Designing an antibody against ribonuclease P protein component 4

How does an antibody grip a surface crowded with positive charge? This site on ribonuclease P protein component 4, from Candidatus Thorarchaeota, mixes many arginines with hydrophobic side chains and exposed backbone, so a binder has both charge and shape to accommodate.

Target sequence: MSKRSHPRVKAKRLAEVRVEILWEQAKKAIKSGRPEIARQQMFSARKIAQRTRTKLPQHINRRVCRSCGSILVPGDNCRVRVRHNRSKHLAVTCLNCGRVKRYDINK

Starting antibody Fv: VH: QITLKESGPTLVKPTQTLTLTCTFSGFSMEIDYAAISWIRQPPGKALEWLALIDDDDYTKNNPSLKSRLTVTKDTSKNQVVLTMTNMDPVDTATYYCARKNSDALLDYWGQGTLVTVSS VL: DIQMTQSPSSLSTSVGDRVTITCRASQGIWDALAWYQQKPGKAPKLLIYEASSLQSGVASRFSGSGSGTDFTFTISSLQPEDVATYFCQQYFEMPYTFGQGTKLEIK

Every structure and every effect on binding described here is computed, not measured. Numbering runs sequentially along each chain, not by an antibody scheme. Antibody residues are marked heavy or light, and unmarked residues belong to the target. Each mutant is built on and compared with the working design, the best so far.

1. Q: What does light D31Y do?
A: It is predicted to improve binding. The aspartate in CDR-L1 has no steady partner, whereas the tyrosine rests against Phe43 on a target helix, and light Glu50 gains a salt bridge to Arg46. Covering an exposed aromatic ring plausibly supplies the benefit. The substitution is kept.

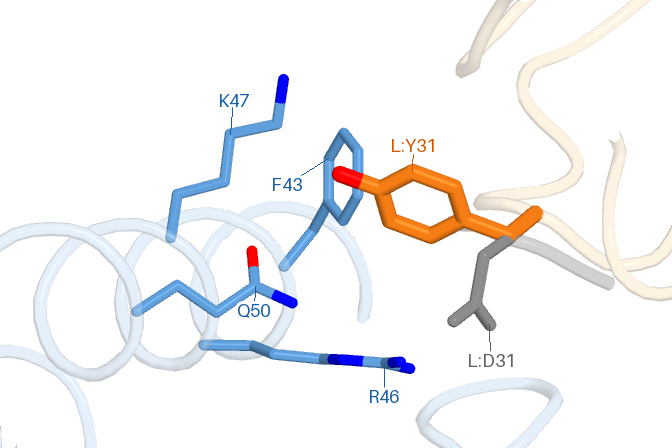
Light D31Y near Phe43, Arg46, Lys47 and Gln50, with the old side chain gray, the new one orange and target residues blue. In every panel, a dashed line is a polar contact in that particular model; the discussion ignores those that don't recur across predictions.

2. Q: How does heavy Y33E + heavy D103N fare?
A: Predicted binding is about the same, and neither substitution is kept. Heavy Tyr33 lies against Arg83, His89, Ala91, Val100 and Arg102. Glutamate gives up most of that packing, but retains the hydrogen bond to His89 and pairs with Arg102. At heavy 103, a salt bridge to Arg99 becomes a hydrogen bond. Gains and losses may cancel.

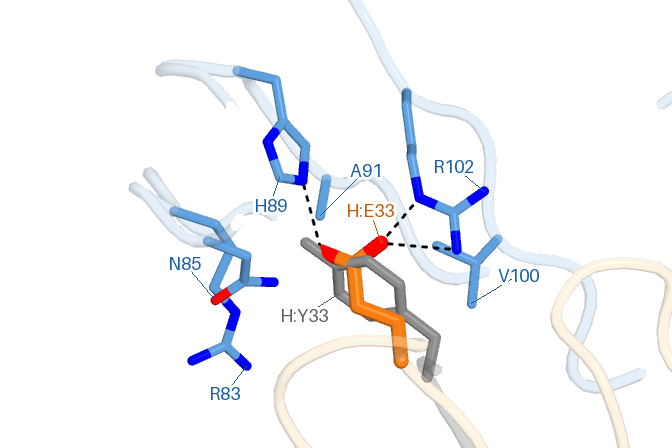
Heavy Y33E among Arg83, His89, Ala91, Val100 and Arg102.

3. Q: What about heavy D56G + light A32E?
A: The pair is expected to reduce affinity. Glycine forfeits the salt bridges from heavy Asp56 to Arg79, Arg81 and Arg83. Light Glu32 gains one to Arg99, but nearby light Trp30 loses contact with Met42, Cys68 and Gly69. Either substitution could be responsible.

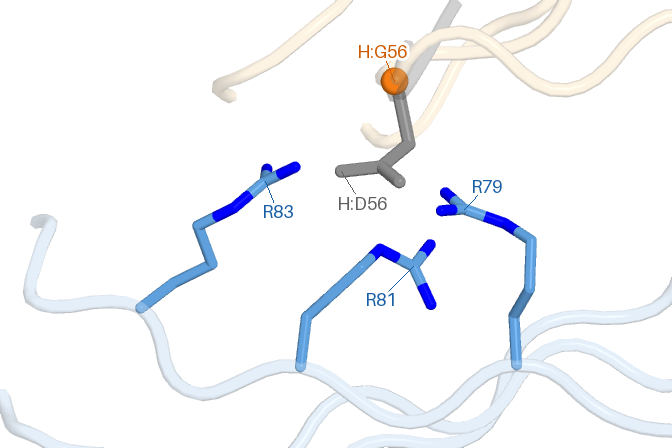
Heavy D56G beside Arg79, Arg81 and Arg83.

4. Q: What follows from heavy D55R?
A: The result is a predicted loss. This CDR-H2 aspartate pairs with Arg79 and Arg83. Arginine instead puts positive charge beside Arg83, and heavy Asp56 loses its bridge to Arg81. Repulsion replacing attraction is the likely cause.

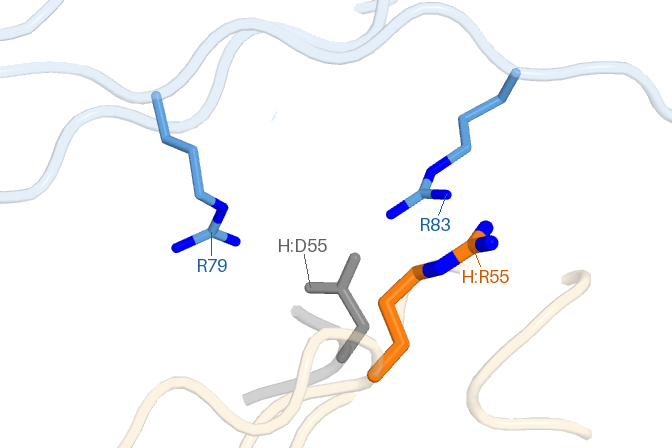
Heavy D55R with Arg79 and Arg83.

5. Q: How does heavy Y58E + heavy S102Y compare?
A: It is far inferior by the score. In the working design, heavy Tyr58 leans on Leu95 and heavy Ser102 makes a backbone-to-backbone hydrogen bond with Val100. The mutant cannot be placed reliably on the target, so its contacts offer no explanation.

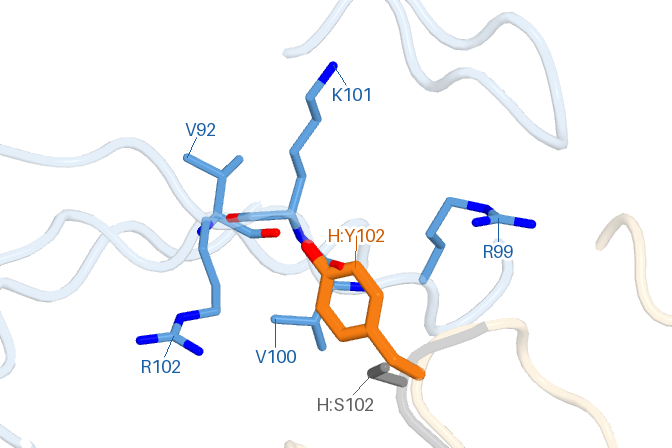
Heavy S102Y, overlaid on the earlier design's pose, near Arg99, Val100 and Arg102.

6. Q: What is the effect of heavy D54Q?
A: Predicted affinity hardly moves, and the working design stands. The aspartate's salt bridge to Arg79 disappears, and glutamine only grazes Arg81, Thr93 and Val100. Neighbours rearrange and may compensate: heavy Asp55 switches from Arg79 to Arg81, while heavy Tyr58 settles against Arg79.

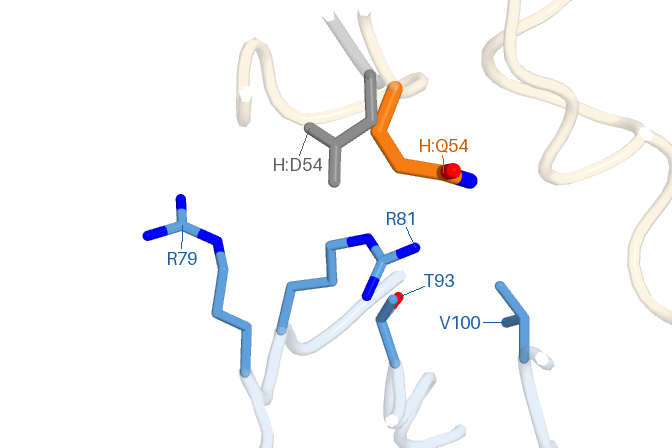
Heavy D54Q near Arg79, Arg81, Thr93 and Val100.

7. Q: What happens with heavy Y33R + light Y31H?
A: Predicted binding is much weaker. Heavy Arg33 keeps only part of the tyrosine's packing and sits near the like charges of Arg79, Arg83 and Arg102. Light His31 lets go of Phe43, and light Glu50 loses its bridges to Arg46 and Arg66. Both substitutions plausibly contribute.

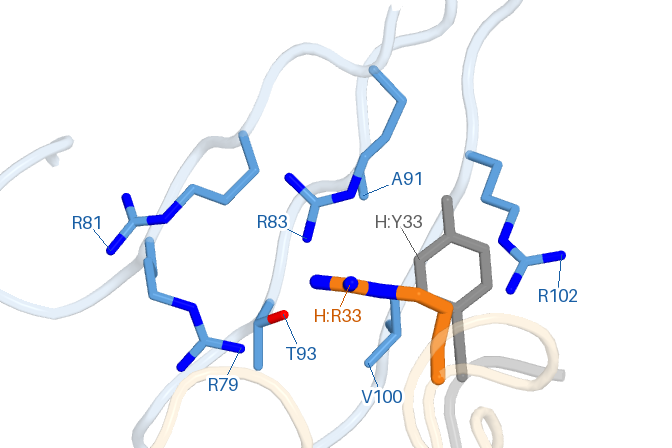
Heavy Y33R among Arg79, Arg83, Val100 and Arg102.

8. Q: And heavy D56W?
A: It is predicted to impair binding severely. Tryptophan lies against Arg79, Arg81 and Arg83 but cannot form the aspartate's salt bridges, and heavy Asp55 trades Arg79 for Arg81. A bulky ring seems a poor replacement for a small polar partner in this cluster.

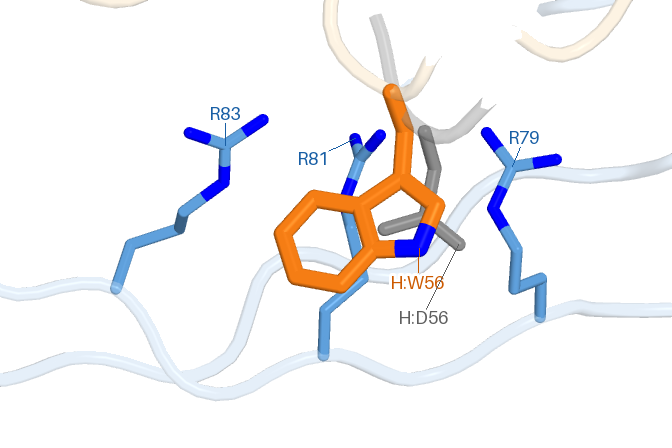
Heavy D56W beside Arg79, Arg81 and Arg83.

9. Q: What does light Y91R bring?
A: It brings a predicted gain and joins the working design. The CDR-L3 tyrosine merely brushes Cys97, whereas arginine hydrogen-bonds to the target's Ser67, and heavy Ala104 meets Gly98. However, the new charge lies near Arg99, and light Glu50 loses its bridges to Arg46 and Arg66, so the contacts explain the result only partly.

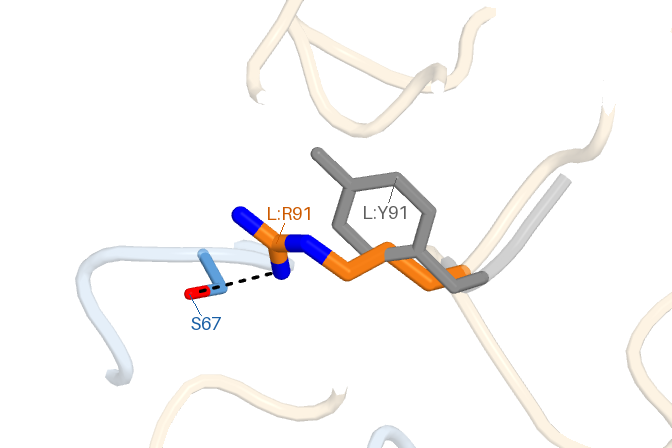
Light Y91R beside the target's Ser67.

10. Q: How does heavy D32E + light W30Y turn out?
A: This mutant is inferior by the score. Heavy 32 contributes little contact with either side chain. Light Trp30 spans a target helix and loop. Tyrosine retains much of that packing and hydrogen-bonds to the backbone of Arg39 and Phe43, but no longer reaches Arg46 or Arg66. The smaller ring is the likelier cause, though it is not tested alone.

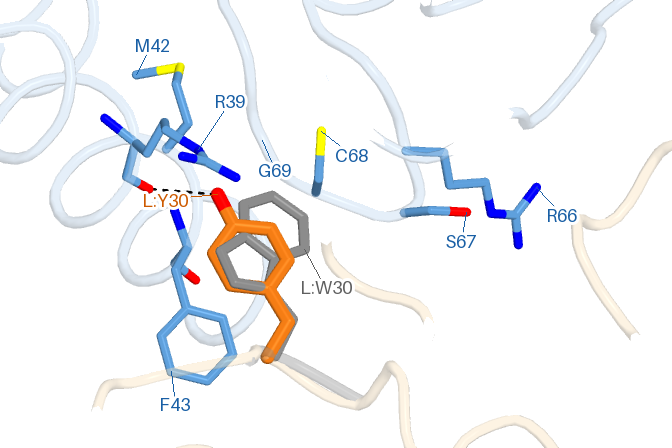
Light W30Y among Arg39, Met42, Phe43, Arg66 and Cys68.

11. Q: Does heavy S102E change anything?
A: Predicted binding is essentially unchanged, and serine stays. Glutamate preserves this CDR-H3 position's backbone hydrogen bond with Val100 and adds a salt bridge to Arg102. The cost of stripping water from the charges may offset their attraction.

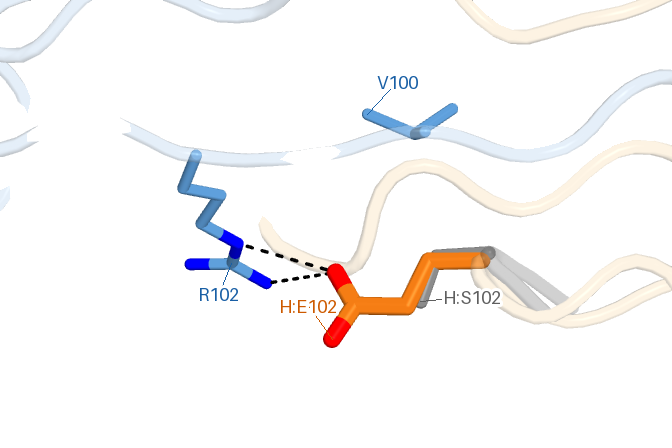
Heavy S102E with Val100 and Arg102.

12. Q: What comes of heavy D56N + heavy S102P?
A: The pair is expected to enhance affinity, and both are carried forward. Heavy Asn56 replaces salt bridges with hydrogen bonds to Arg81 and Arg83, and packs against Arg79 and Arg81. Heavy Pro102 keeps the backbone bond to Val100, adds packing there and may stiffen its loop. Heavy Lys60 now bonds to the backbone of Leu95 and Asn96, heavy Ala104 shifts to Cys97, and light Arg91 loses its hydrogen bond. Neither substitution can be credited alone.

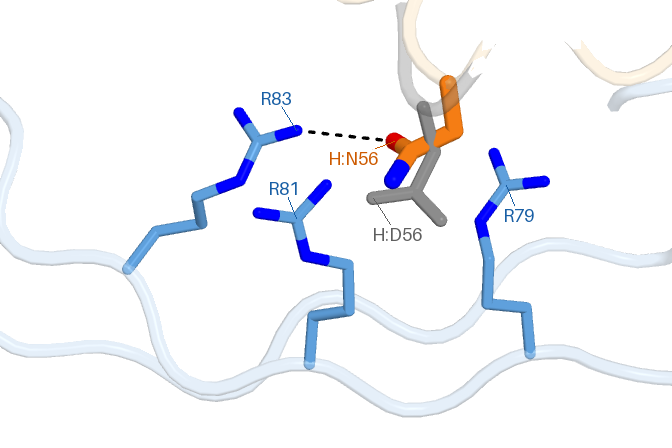
Heavy D56N beside Arg79, Arg81 and Arg83.

13. Q: What about heavy N56D + light Y31Q?
A: It gives a large predicted loss. Heavy Asp56 recovers its salt bridges. Light Tyr31, by now packed against Phe43, Arg46 and Gln50 and hydrogen-bonded to Gln50, gives way to a glutamine that only skims the helix. Light Ser67, in the framework, also loses Phe43 and Lys47. Since earlier working designs carry heavy Asp56, suspicion falls more on the missing ring.

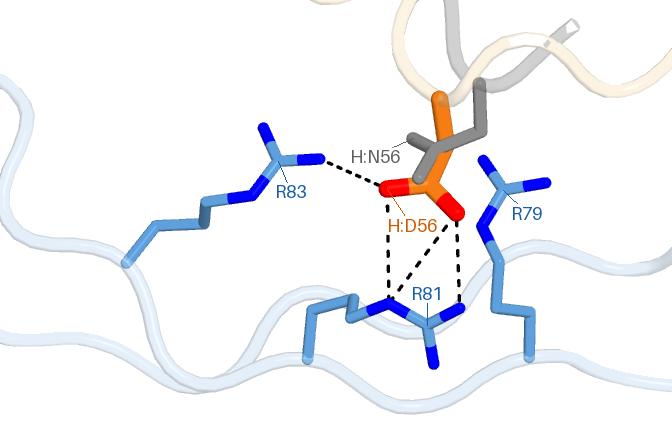
Heavy N56D with Arg79, Arg81 and Arg83.

14. Q: How does heavy D54N fare?
A: It is expected to reduce affinity sharply. Asparagine removes the charge that pairs with Arg79, and no dependable bound arrangement emerges. Charge alone is an incomplete explanation, because glutamine is tolerated in mutant 6. Perhaps this acid matters more once heavy 56 is neutral.

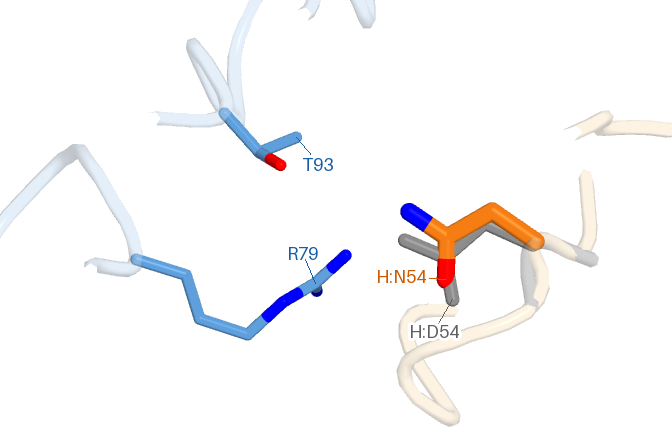
Heavy D54N, overlaid on the earlier design's pose, near Arg79 and Thr93.

15. Q: What does heavy Y58F do?
A: Predicted binding is far weaker. Phenylalanine still rests on Leu95, but heavy Lys60 loses its bonds to the backbone of Leu95 and Asn96, and heavy Ala104 leaves Cys97. The hydroxyl may help position its surroundings, although no direct contact accounts for so large an effect.

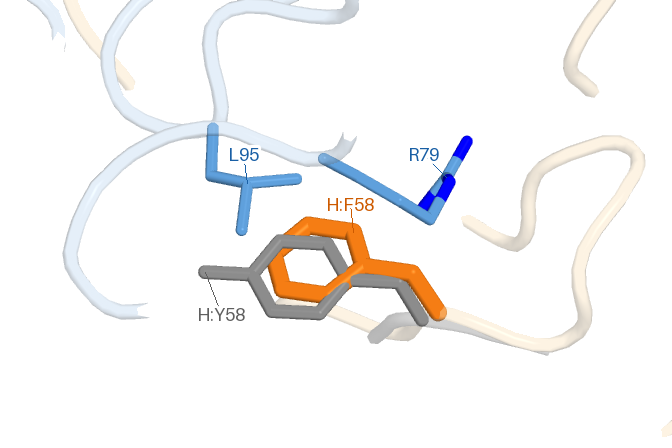
Heavy Y58F near Arg79 and Leu95.

16. Q: What is the effect of light F92D?
A: It is predicted to impair binding greatly. Phenylalanine packs against Arg39, with backbone hydrogen bonds to Arg39 and Asn96. Aspartate keeps the Asn96 bond but engages Arg39 through a salt bridge instead. This arginine appears better served by an aromatic face than by an opposite charge.

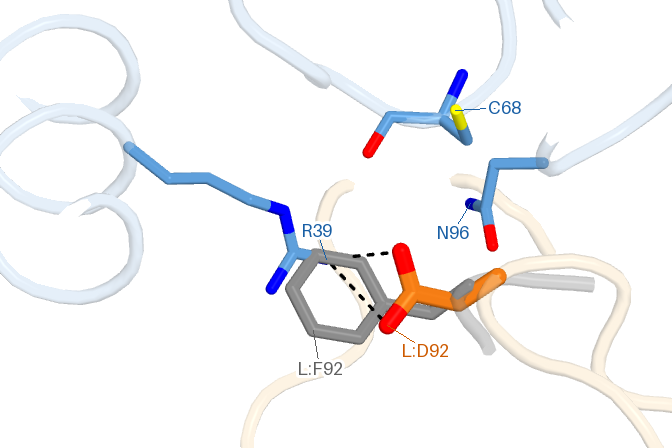
Light F92D with Arg39, Cys68 and Asn96.

17. Q: How does light Y31S compare?
A: It is markedly inferior by the score. Serine holds none of the tyrosine's contacts with Phe43, Arg46 and Gln50. Further away, heavy Lys60 loses its hydrogen bonds and heavy Ala104 leaves Cys97. This single substitution supports the inference that the tyrosine anchors the light chain to the helix.

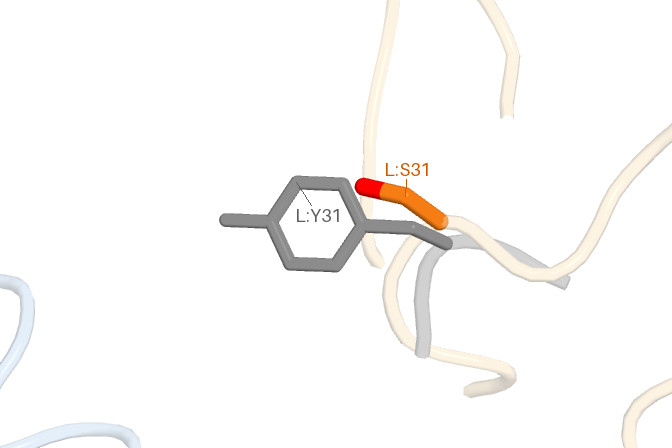
Light Y31S, with the old binder overlaid on the new pose and no target residue close enough to draw.

The best design overall is mutant 12, which carries heavy D56N + heavy S102P + light D31Y + light Y91R. Its predicted binding is far stronger than the starting antibody's, and its interface is modelled with confidence.

Final sequence: VH: QITLKESGPTLVKPTQTLTLTCTFSGFSMEIDYAAISWIRQPPGKALEWLALIDDNDYTKNNPSLKSRLTVTKDTSKNQVVLTMTNMDPVDTATYYCARKNPDALLDYWGQGTLVTVSS VL: DIQMTQSPSSLSTSVGDRVTITCRASQGIWYALAWYQQKPGKAPKLLIYEASSLQSGVASRFSGSGSGTDFTFTISSLQPEDVATYFCQQRFEMPYTFGQGTKLEIK

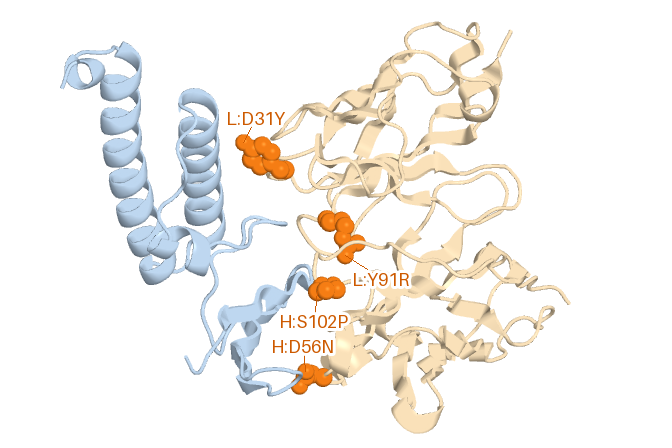
The final complex, with the target pale blue, the antibody pale orange and side chains that differ from the start as orange spheres.

On the target's helical side, the predictions favor aromatic side chains: tryptophan at light 30 over Met42, Phe43 and the adjoining loop, tyrosine at light 31 along Phe43, Arg46 and Gln50, and phenylalanine at light 92 against Arg39.

Along the strands, they favor small polar partners for Arg79, Arg81 and Arg83: aspartates at heavy 54 and 55, and asparagine at heavy 56, the last in combination with heavy Pro102 on Val100. Heavy Tyr33 and heavy Tyr58 supply packing, heavy Lys60 bonds to target backbone, and heavy Asp103 and light Glu50 pair with Arg99. Arginine is preferred to tyrosine at light 91, for unclear reasons.

The predictions argue against positive charge or a bulky replacement facing the arginine cluster, against shrinking the aromatics at light 30, 31 and 92, and against removing the hydroxyl of heavy Tyr58. Even on so basic a target, an added salt bridge does not guarantee a predicted gain, especially when it costs aromatic packing.